Designing a minibinder against a Rickettsia RelE/ParE family toxin

The target is a type II toxin-antitoxin system RelE/ParE family toxin from an unclassified Rickettsia.

Target sequence: MVYKTKWEDKADADLSNISPDIALKIYNKVENYLTSMPQKLGKPLIGKYKGLYRYRYGDYRILYEIDLENNLLIINKIGHRSNIY

Starting binder sequence: NEKSDEFARILGEAGKLIKELERRRGEEAVKSFKKSAFKIAKKVVEKIPKTELDEVLTTARNLVEELKKALQ

Here is the predicted structure of the unmutated complex.
């Protein structure tokens, strides 16, 4: 079963500020890979970020929530590993 | 795959030009270019019909030309 995606405004803005070729690859990876097994493919975060997952794509990190009841993958934030937190 | 590679090449060129334009003229000068480039990337991923992809490819090439003009 494949999750549907919801891209938060922050995540869209983040992608628009990343090099377009990299943004294409990240968008594709989320839509066509991460959606298949988001609980397994990402790492659950703790502390002040609890409730979020992190997926690594090269030097970039994708922070997301999983709404299991609605089968929804909610993309919250995307950034370079050096400044995502 | 051939279309995917060409889009990656064109968006890579746009990214380089956006970075240089931002360096010369600041963040506001590139804001609309960044949004246009991201719209193109989304359409490429969203499995649209082949005829729409040809139009998107033309749009991507025009974006690069507009960036080149802006850097002049």

All structures and changes in binding described here come from prediction, not measurement.

Problem: What happens when the binder's lysine 42, on its second helix, is mutated to tryptophan?

Solution: The mutation is predicted to be strongly deleterious, so the starting design remains the reference, the best design so far. Lys42 lies against the target's Tyr27, whereas the tryptophan variant cannot be placed reliably on the target. A broad, rigid ring probably fits poorly where a slender, flexible chain sits.

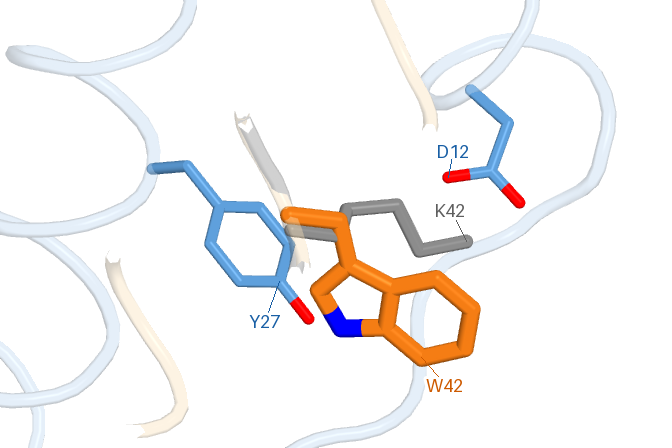
Lysine 42 to tryptophan, overlaid on the earlier pose, with the old side chain in gray, the new one in orange and the target's Asp12 and Tyr27 in blue. Each close-up shows one of several predicted models, with close polar atoms joined by dashes; the text goes by what most predictions agree on, which may be fewer bonds.

Problem: How does the binder fare with lysine 42 to glutamate?

Solution: This too is predicted to be strongly deleterious, and the reference stands. No dependable binding arrangement replaces the one with lysine against the target's Tyr27. The target's Asp12 is nearby, so reversing the charge may bring two acidic groups too close together.

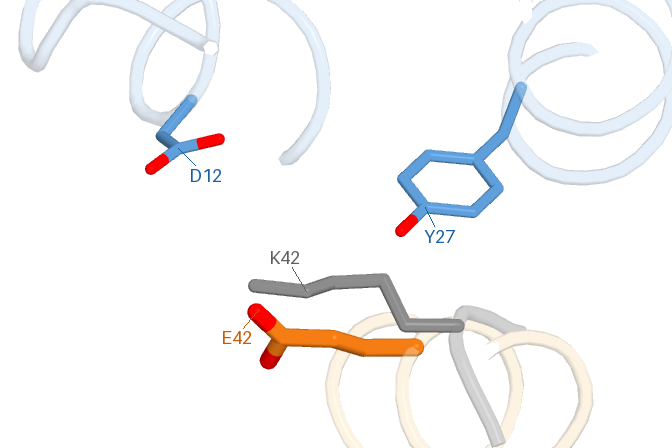
Lysine 42 to glutamate, beside the target's Asp12 and Tyr27.

Problem: What about lysine 34 to methionine together with lysine 42 to arginine, both on the binder's second helix?

Solution: The pair is predicted to be strongly deleterious and is dropped. In the reference, Lys34 rests against the target's Ser16 and hydrogen bonds to its Asn17, while Lys42 meets its Tyr27. The variant's placement is uncertain. Methionine cannot donate that hydrogen bond, and arginine keeps the charge but changes the shape; either could be responsible.

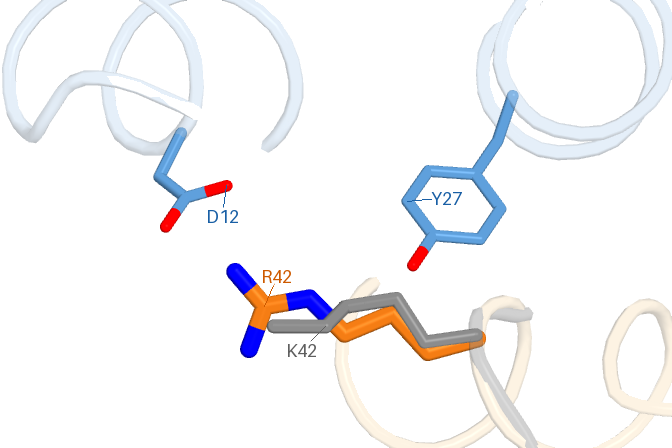
Lysine 42 to arginine, overlaid on the earlier pose, with the target's Asp12 and Tyr27.

Problem: Near the end of the binder's second helix, what does glutamate 46 to isoleucine do?

Solution: It is predicted to be deleterious, so glutamate stays. Glu46 hydrogen bonds to the target's Tyr27, and with isoleucine the complex is no longer well defined. A hydrocarbon side chain offers the tyrosine hydroxyl no partner, which suggests that this edge of the interface suits a polar residue.

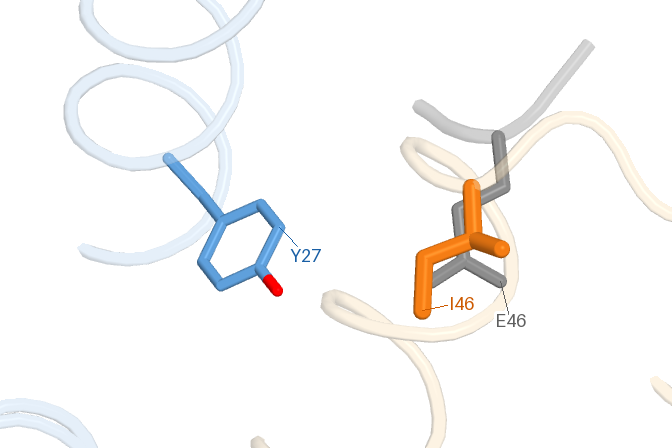
Glutamate 46 to isoleucine, next to the target's Tyr27.

Problem: On the binder's first helix, what is the effect of leucine 11 to proline?

Solution: The effect is predicted to be deleterious, leaving the reference as it is. Leu11 nestles among the target's Pro20, Asp21 and Leu24, but the proline variant finds no convincing fit. Proline has less reach and lacks the backbone hydrogen that a helix uses, so it may cost both contact and helical regularity.

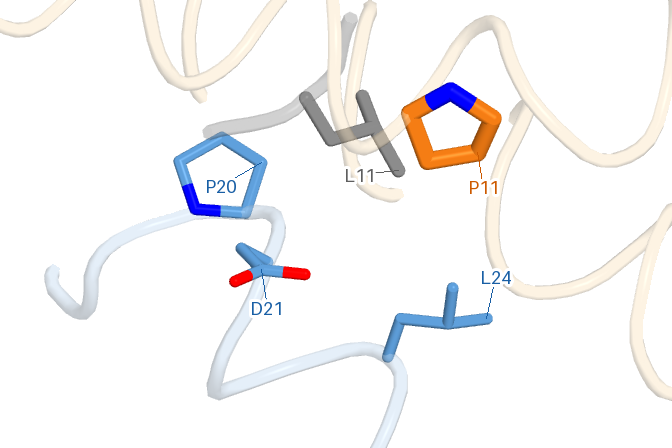
Leucine 11 to proline, with the target's Pro20, Asp21 and Leu24.

Problem: One turn earlier on that helix, how does alanine 8 to valine turn out?

Solution: It is predicted to be beneficial, and the variant becomes the reference. Ala8 only grazes the target's Asp21 and Leu24, whereas Val8 sits against its Lys25. Lysine has a long hydrocarbon stem below its charged tip, and valine's extra methyl groups plausibly fill the gap to it.

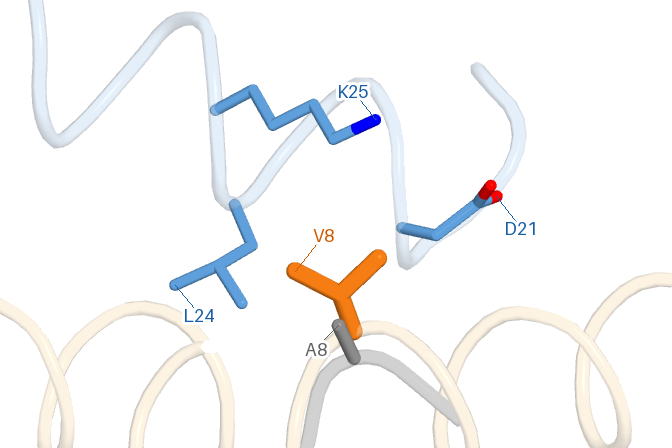
Alanine 8 to valine, with the target's Asp21, Leu24 and Lys25.

Problem: What follows from glycine 15 to serine, also on the binder's first helix?

Solution: The mutation is predicted to be strongly deleterious and is not kept. Gly15 just brushes the target's Ser19 and Pro20, and with serine the binder's position becomes uncertain. Light contact need not mean spare room: the helix may approach so closely here that even a small side chain gets in the way.

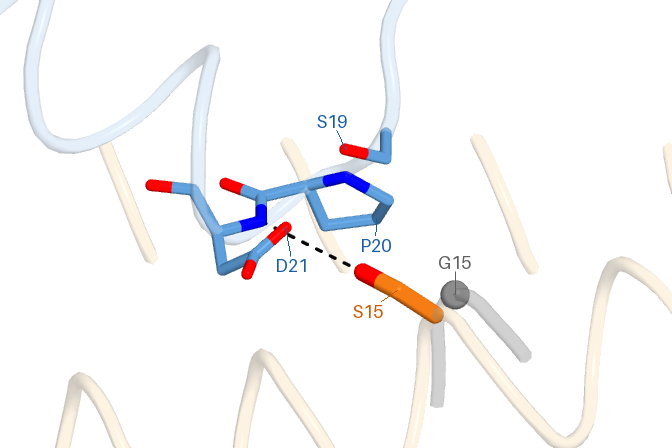
Glycine 15 to serine, facing the target's Ser19, Pro20 and Asp21.

Problem: This round combines lysine 34 to aspartate and lysine 47 to arginine on the binder's second helix. What is the result?

Solution: Together they are predicted to be strongly deleterious, and both lysines stay. In the reference, Lys34 hydrogen bonds to the target's Asn17 and Lys47 hardly reaches its Asn32; the variant yields no trustworthy complex. Shortening residue 34 and reversing its charge seems the likelier cause, but neither mutation is tested alone.

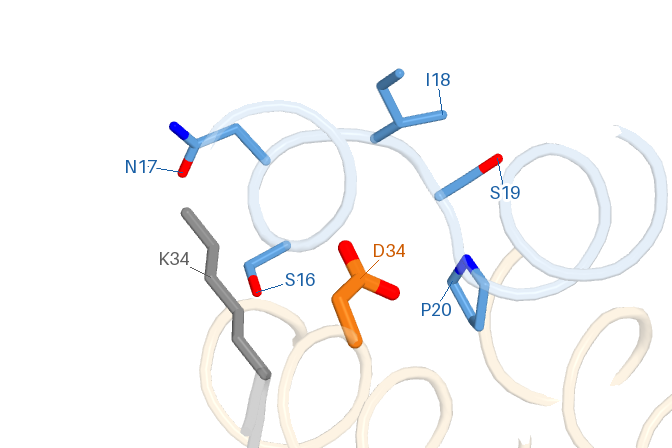
Lysine 34 to aspartate, beside the target's stretch from Ser16 to Pro20.

Problem: How does the binder respond to lysine 34 to histidine on its own?

Solution: Histidine is predicted to be deleterious, so the reference holds. Lysine's hydrogen bond to the target's Asn17 gives way to one with the backbone of its Ser16, and the ring leans against both residues. These contacts do not clearly explain the decline, though lysine's reach or steadier positive charge may matter.

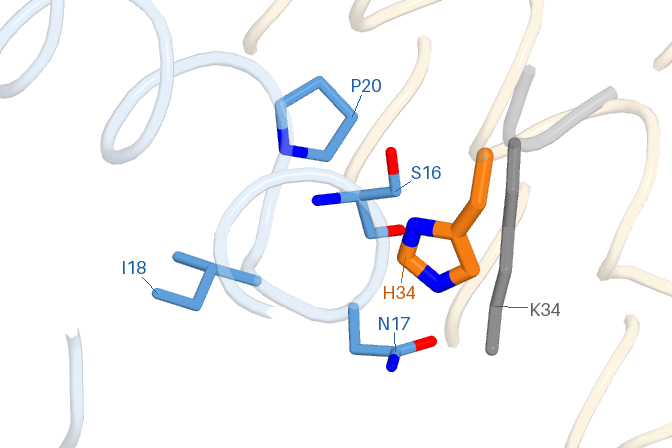
Lysine 34 to histidine, with the target's Ser16, Asn17, Ile18 and Pro20.

Problem: What comes of glycine 15 to lysine on the binder's first helix, paired with leucine 63 to isoleucine on its third?

Solution: The combination is predicted to be strongly deleterious and is set aside. Gly15 skims the target's Ser19 and Pro20, Leu63 has no lasting contact with the target, and the variant cannot be positioned with confidence. Crowding at position 15 would agree with the serine result, although an effect of Ile63 on the binder's fold cannot be excluded.

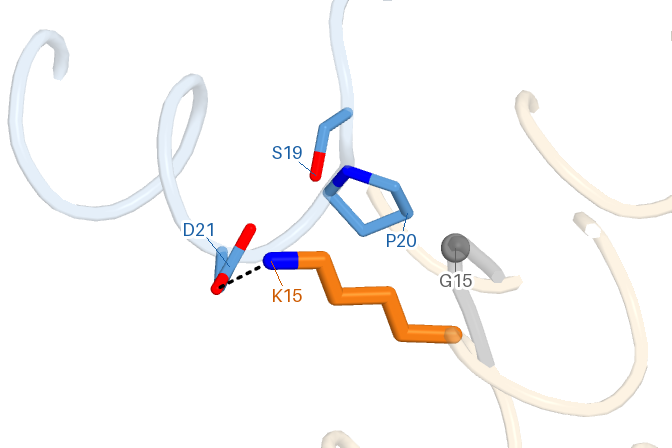
Glycine 15 to lysine, facing the target's Ser19, Pro20 and Asp21.

Problem: What happens with serine 4 to asparagine on the binder's first helix and glutamate 46 to aspartate on its second?

Solution: The pair is predicted to be neutral, and the reference is unchanged. Neither serine nor asparagine at position 4 engages the target consistently. Glu46 only lightly touches the target's Tyr27 in the current reference, while Asp46 hydrogen bonds to it. A shorter acid seems tolerated, but a modelled hydrogen bond does not guarantee a gain.

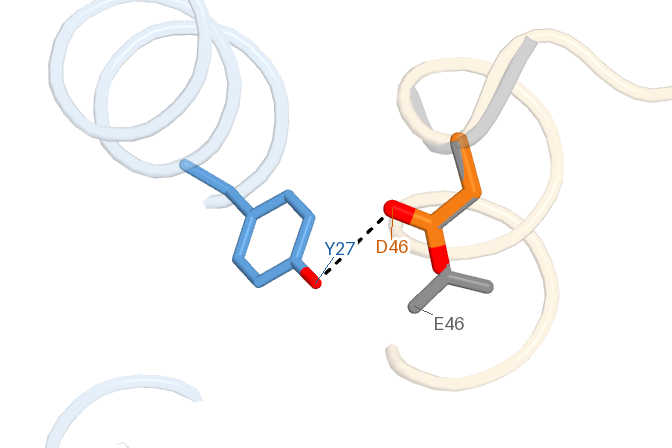
Glutamate 46 to aspartate, next to the target's Tyr27.

Problem: Within the binder's second helix, what does alanine 41 to valine do?

Solution: Valine is predicted to be beneficial and joins Val8 in the new reference. Ala41 meets only the target's Leu24, while Val41 also reaches its Pro20 and Tyr27. Filling this nonpolar patch more fully appears to outweigh a loss nearby, where the binder's Val45 stops contacting the target's Asn28 and Glu31.

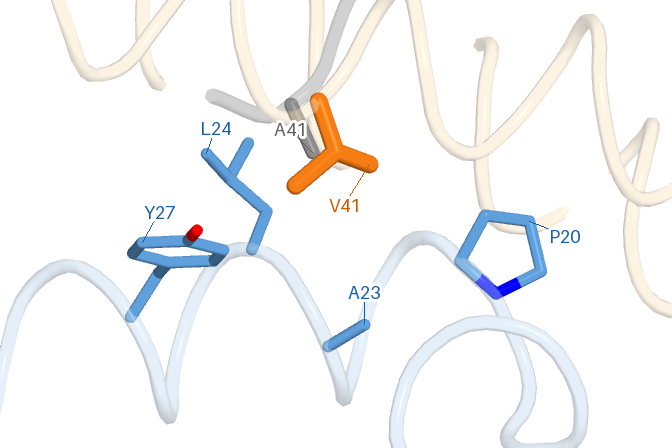
Alanine 41 to valine, among the target's Pro20, Ala23, Leu24 and Tyr27.

Problem: How do phenylalanine 7 to valine and leucine 11 to glycine act together on the binder's first helix?

Solution: They are predicted to be strongly deleterious, and neither is carried forward. Phe7 has a glancing contact with the target's Leu24, and Leu11 covers its Pro20, Asp21 and Leu24. The variant has no well-defined seat on the target. Glycine removes that cover and may loosen the helix, though the share due to Val7 is unknown.

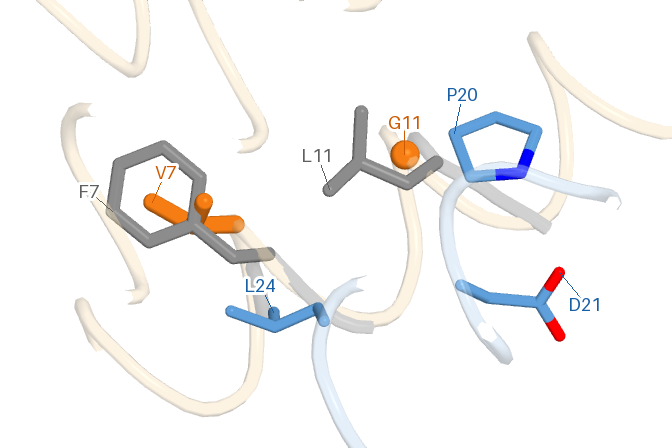
Leucine 11 to glycine and phenylalanine 7 to valine, overlaid on the earlier pose, with the target's Pro20, Asp21 and Leu24.

Problem: What is the effect of phenylalanine 38 to leucine on the binder's second helix?

Solution: This mutation is predicted to be strongly beneficial and enters the reference. Phe38 contacts the target's Asp12, Leu15, Ser16 and Tyr27, of which Leu38 keeps only Asp12 and Leu15. Elsewhere, however, the binder's Lys34 regains the target's Ser16, and the binder's Val45 regains the target's Asn28 and Glu31. The smaller side chain may let the whole helix settle more evenly, perhaps because valine now takes up more room at position 41.

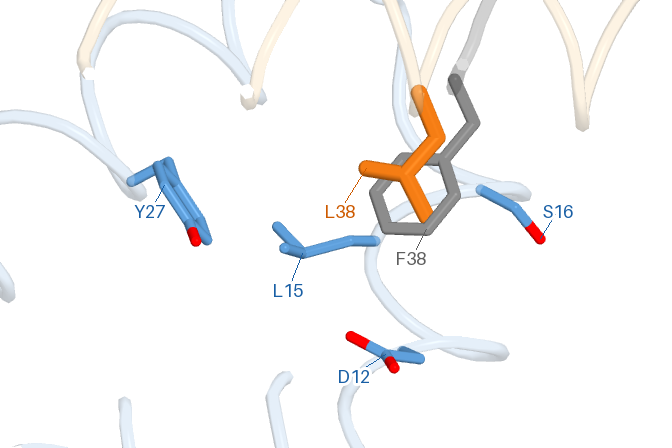
Phenylalanine 38 to leucine, with the target's Asp12, Leu15, Ser16 and Tyr27.

Problem: On the same helix, what about alanine 37 to glutamate with lysine 42 to methionine?

Solution: The outcome is predicted to be strongly deleterious, so the reference stays. Ala37 sits against the target's Pro20, and Lys42 now forms a salt bridge with its Asp12 while still lying along its Tyr27. No reliable complex emerges for the variant. Methionine cannot make the salt bridge, and glutamate brings bulk and charge to a small nonpolar contact, so both may contribute.

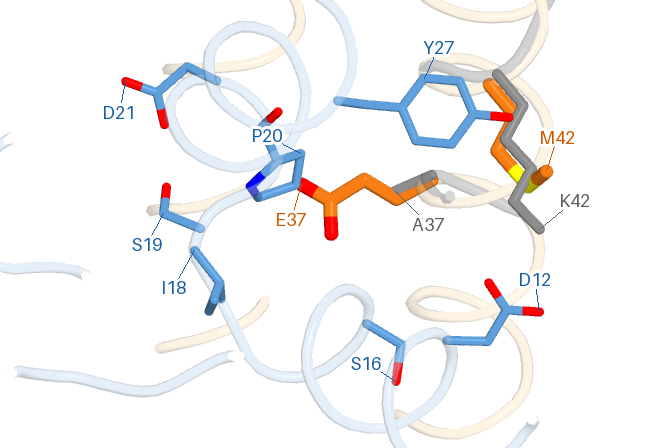
Lysine 42 to methionine and alanine 37 to glutamate, overlaid on the earlier pose, with target residues including Asp12, Pro20 and Tyr27.

Problem: This round pairs lysine 34 to histidine with alanine 37 to phenylalanine. How does the binder fare?

Solution: The pairing is predicted to be strongly deleterious and is discarded. The binder shifts on the target: residue 34 leaves the target's Ser16 and Asn17 for its Asp12 and Ala13, and residue 37 moves from its Pro20 to its Ser16. The binder's Lys31 and Lys35 gain salt bridges to the target's Asp9. Meanwhile, binder Leu38 trades target Asp12 and Leu15 for Trp7, and binder Leu11 loses target Asp21. Histidine alone does less harm in an earlier reference, which suggests that the bulky Phe37 helps push the binder out of register.

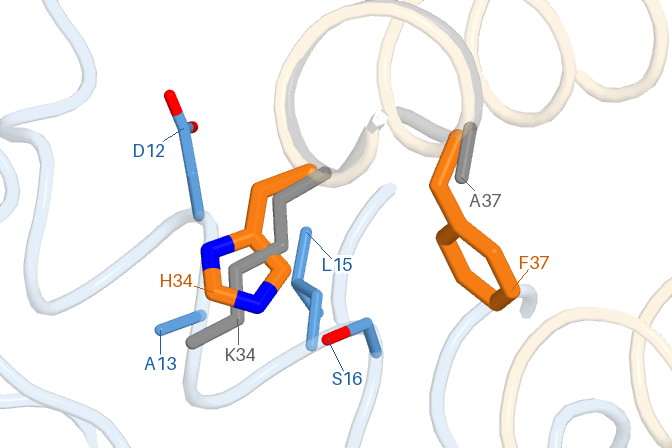
Lysine 34 to histidine and alanine 37 to phenylalanine, with the old binder overlaid on the new pose beside the target's Asp12, Ala13, Leu15 and Ser16.

Problem: Late in the binder's first helix, what does arginine 24 to lysine do?

Solution: It is predicted to be neutral, and the reference keeps arginine. Neither side chain makes persistent contact with the target, so exchanging one positive residue for another presumably leaves the interface undisturbed.

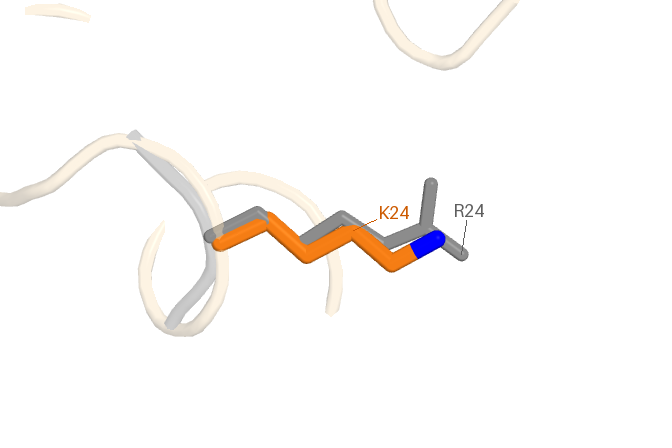
Arginine 24 to lysine, with no target residue near enough to be drawn.

Problem: What results from serine 4 to phenylalanine on the binder's first helix, along with threonine 51 to glycine in a loop?

Solution: The two together are predicted to be beneficial, and both are kept. Where Ser4 has no regular partner, Phe4 lies across the target's Leu24, Lys25 and Asn28. Residue 51 has no stable target contact before or after. The ring probably helps by extending the buried surface, but a contribution from the more flexible loop cannot be separated out.

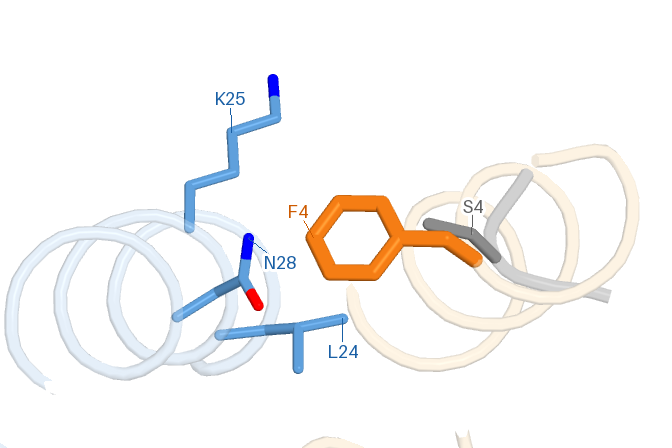
Serine 4 to phenylalanine, with the target's Leu24, Lys25 and Asn28.

The best design overall carries serine 4 to phenylalanine, alanine 8 to valine, phenylalanine 38 to leucine, alanine 41 to valine and threonine 51 to glycine. It is predicted to bind far better than the starting design, and its interface is modelled with confidence.

Final binder sequence: NEKFDEFVRILGEAGKLIKELERRRGEEAVKSFKKSALKIVKKVVEKIPKGELDEVLTTARNLVEELKKALQ

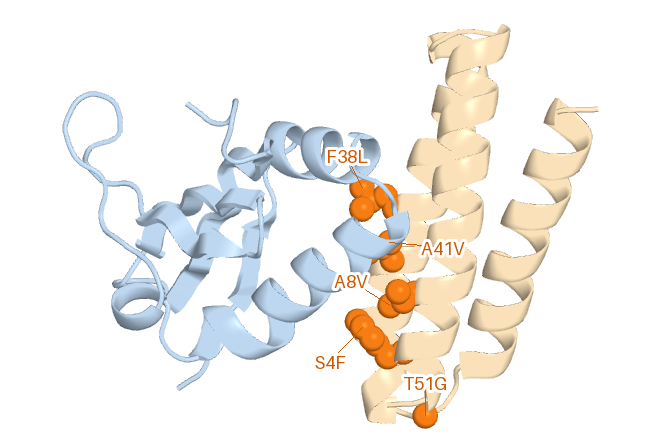
The whole final complex, with the target in pale blue, the binder in pale orange and the side chains that differ from the start as orange spheres.

For this target, the predictions favor a binder whose first two helices present well-fitted nonpolar side chains to the surface around the target's Pro20, Leu24 and Tyr27. On the binder's first helix, that means Leu11, Val8 and probably an aromatic ring at position 4. On the second, Leu38 and Val41 carry the interface alongside Ala37, Val44 and Val45, although the last two are never varied. Size has to suit the site, since position 41 gains by growing and position 38 by shrinking.

Around this core, the predictions favor lysine at binder position 34, reaching the target's Ser16 and Asn17, and lysine at 42, joining its Asp12 and Tyr27. Binder position 46 appears to accept either acid but disfavors isoleucine. The predictions also argue against replacing either lysine, putting proline or glycine at 11, adding a side chain to Gly15 or enlarging Ala37, though the evidence on glycine at 11 and on position 37 comes only from paired mutations.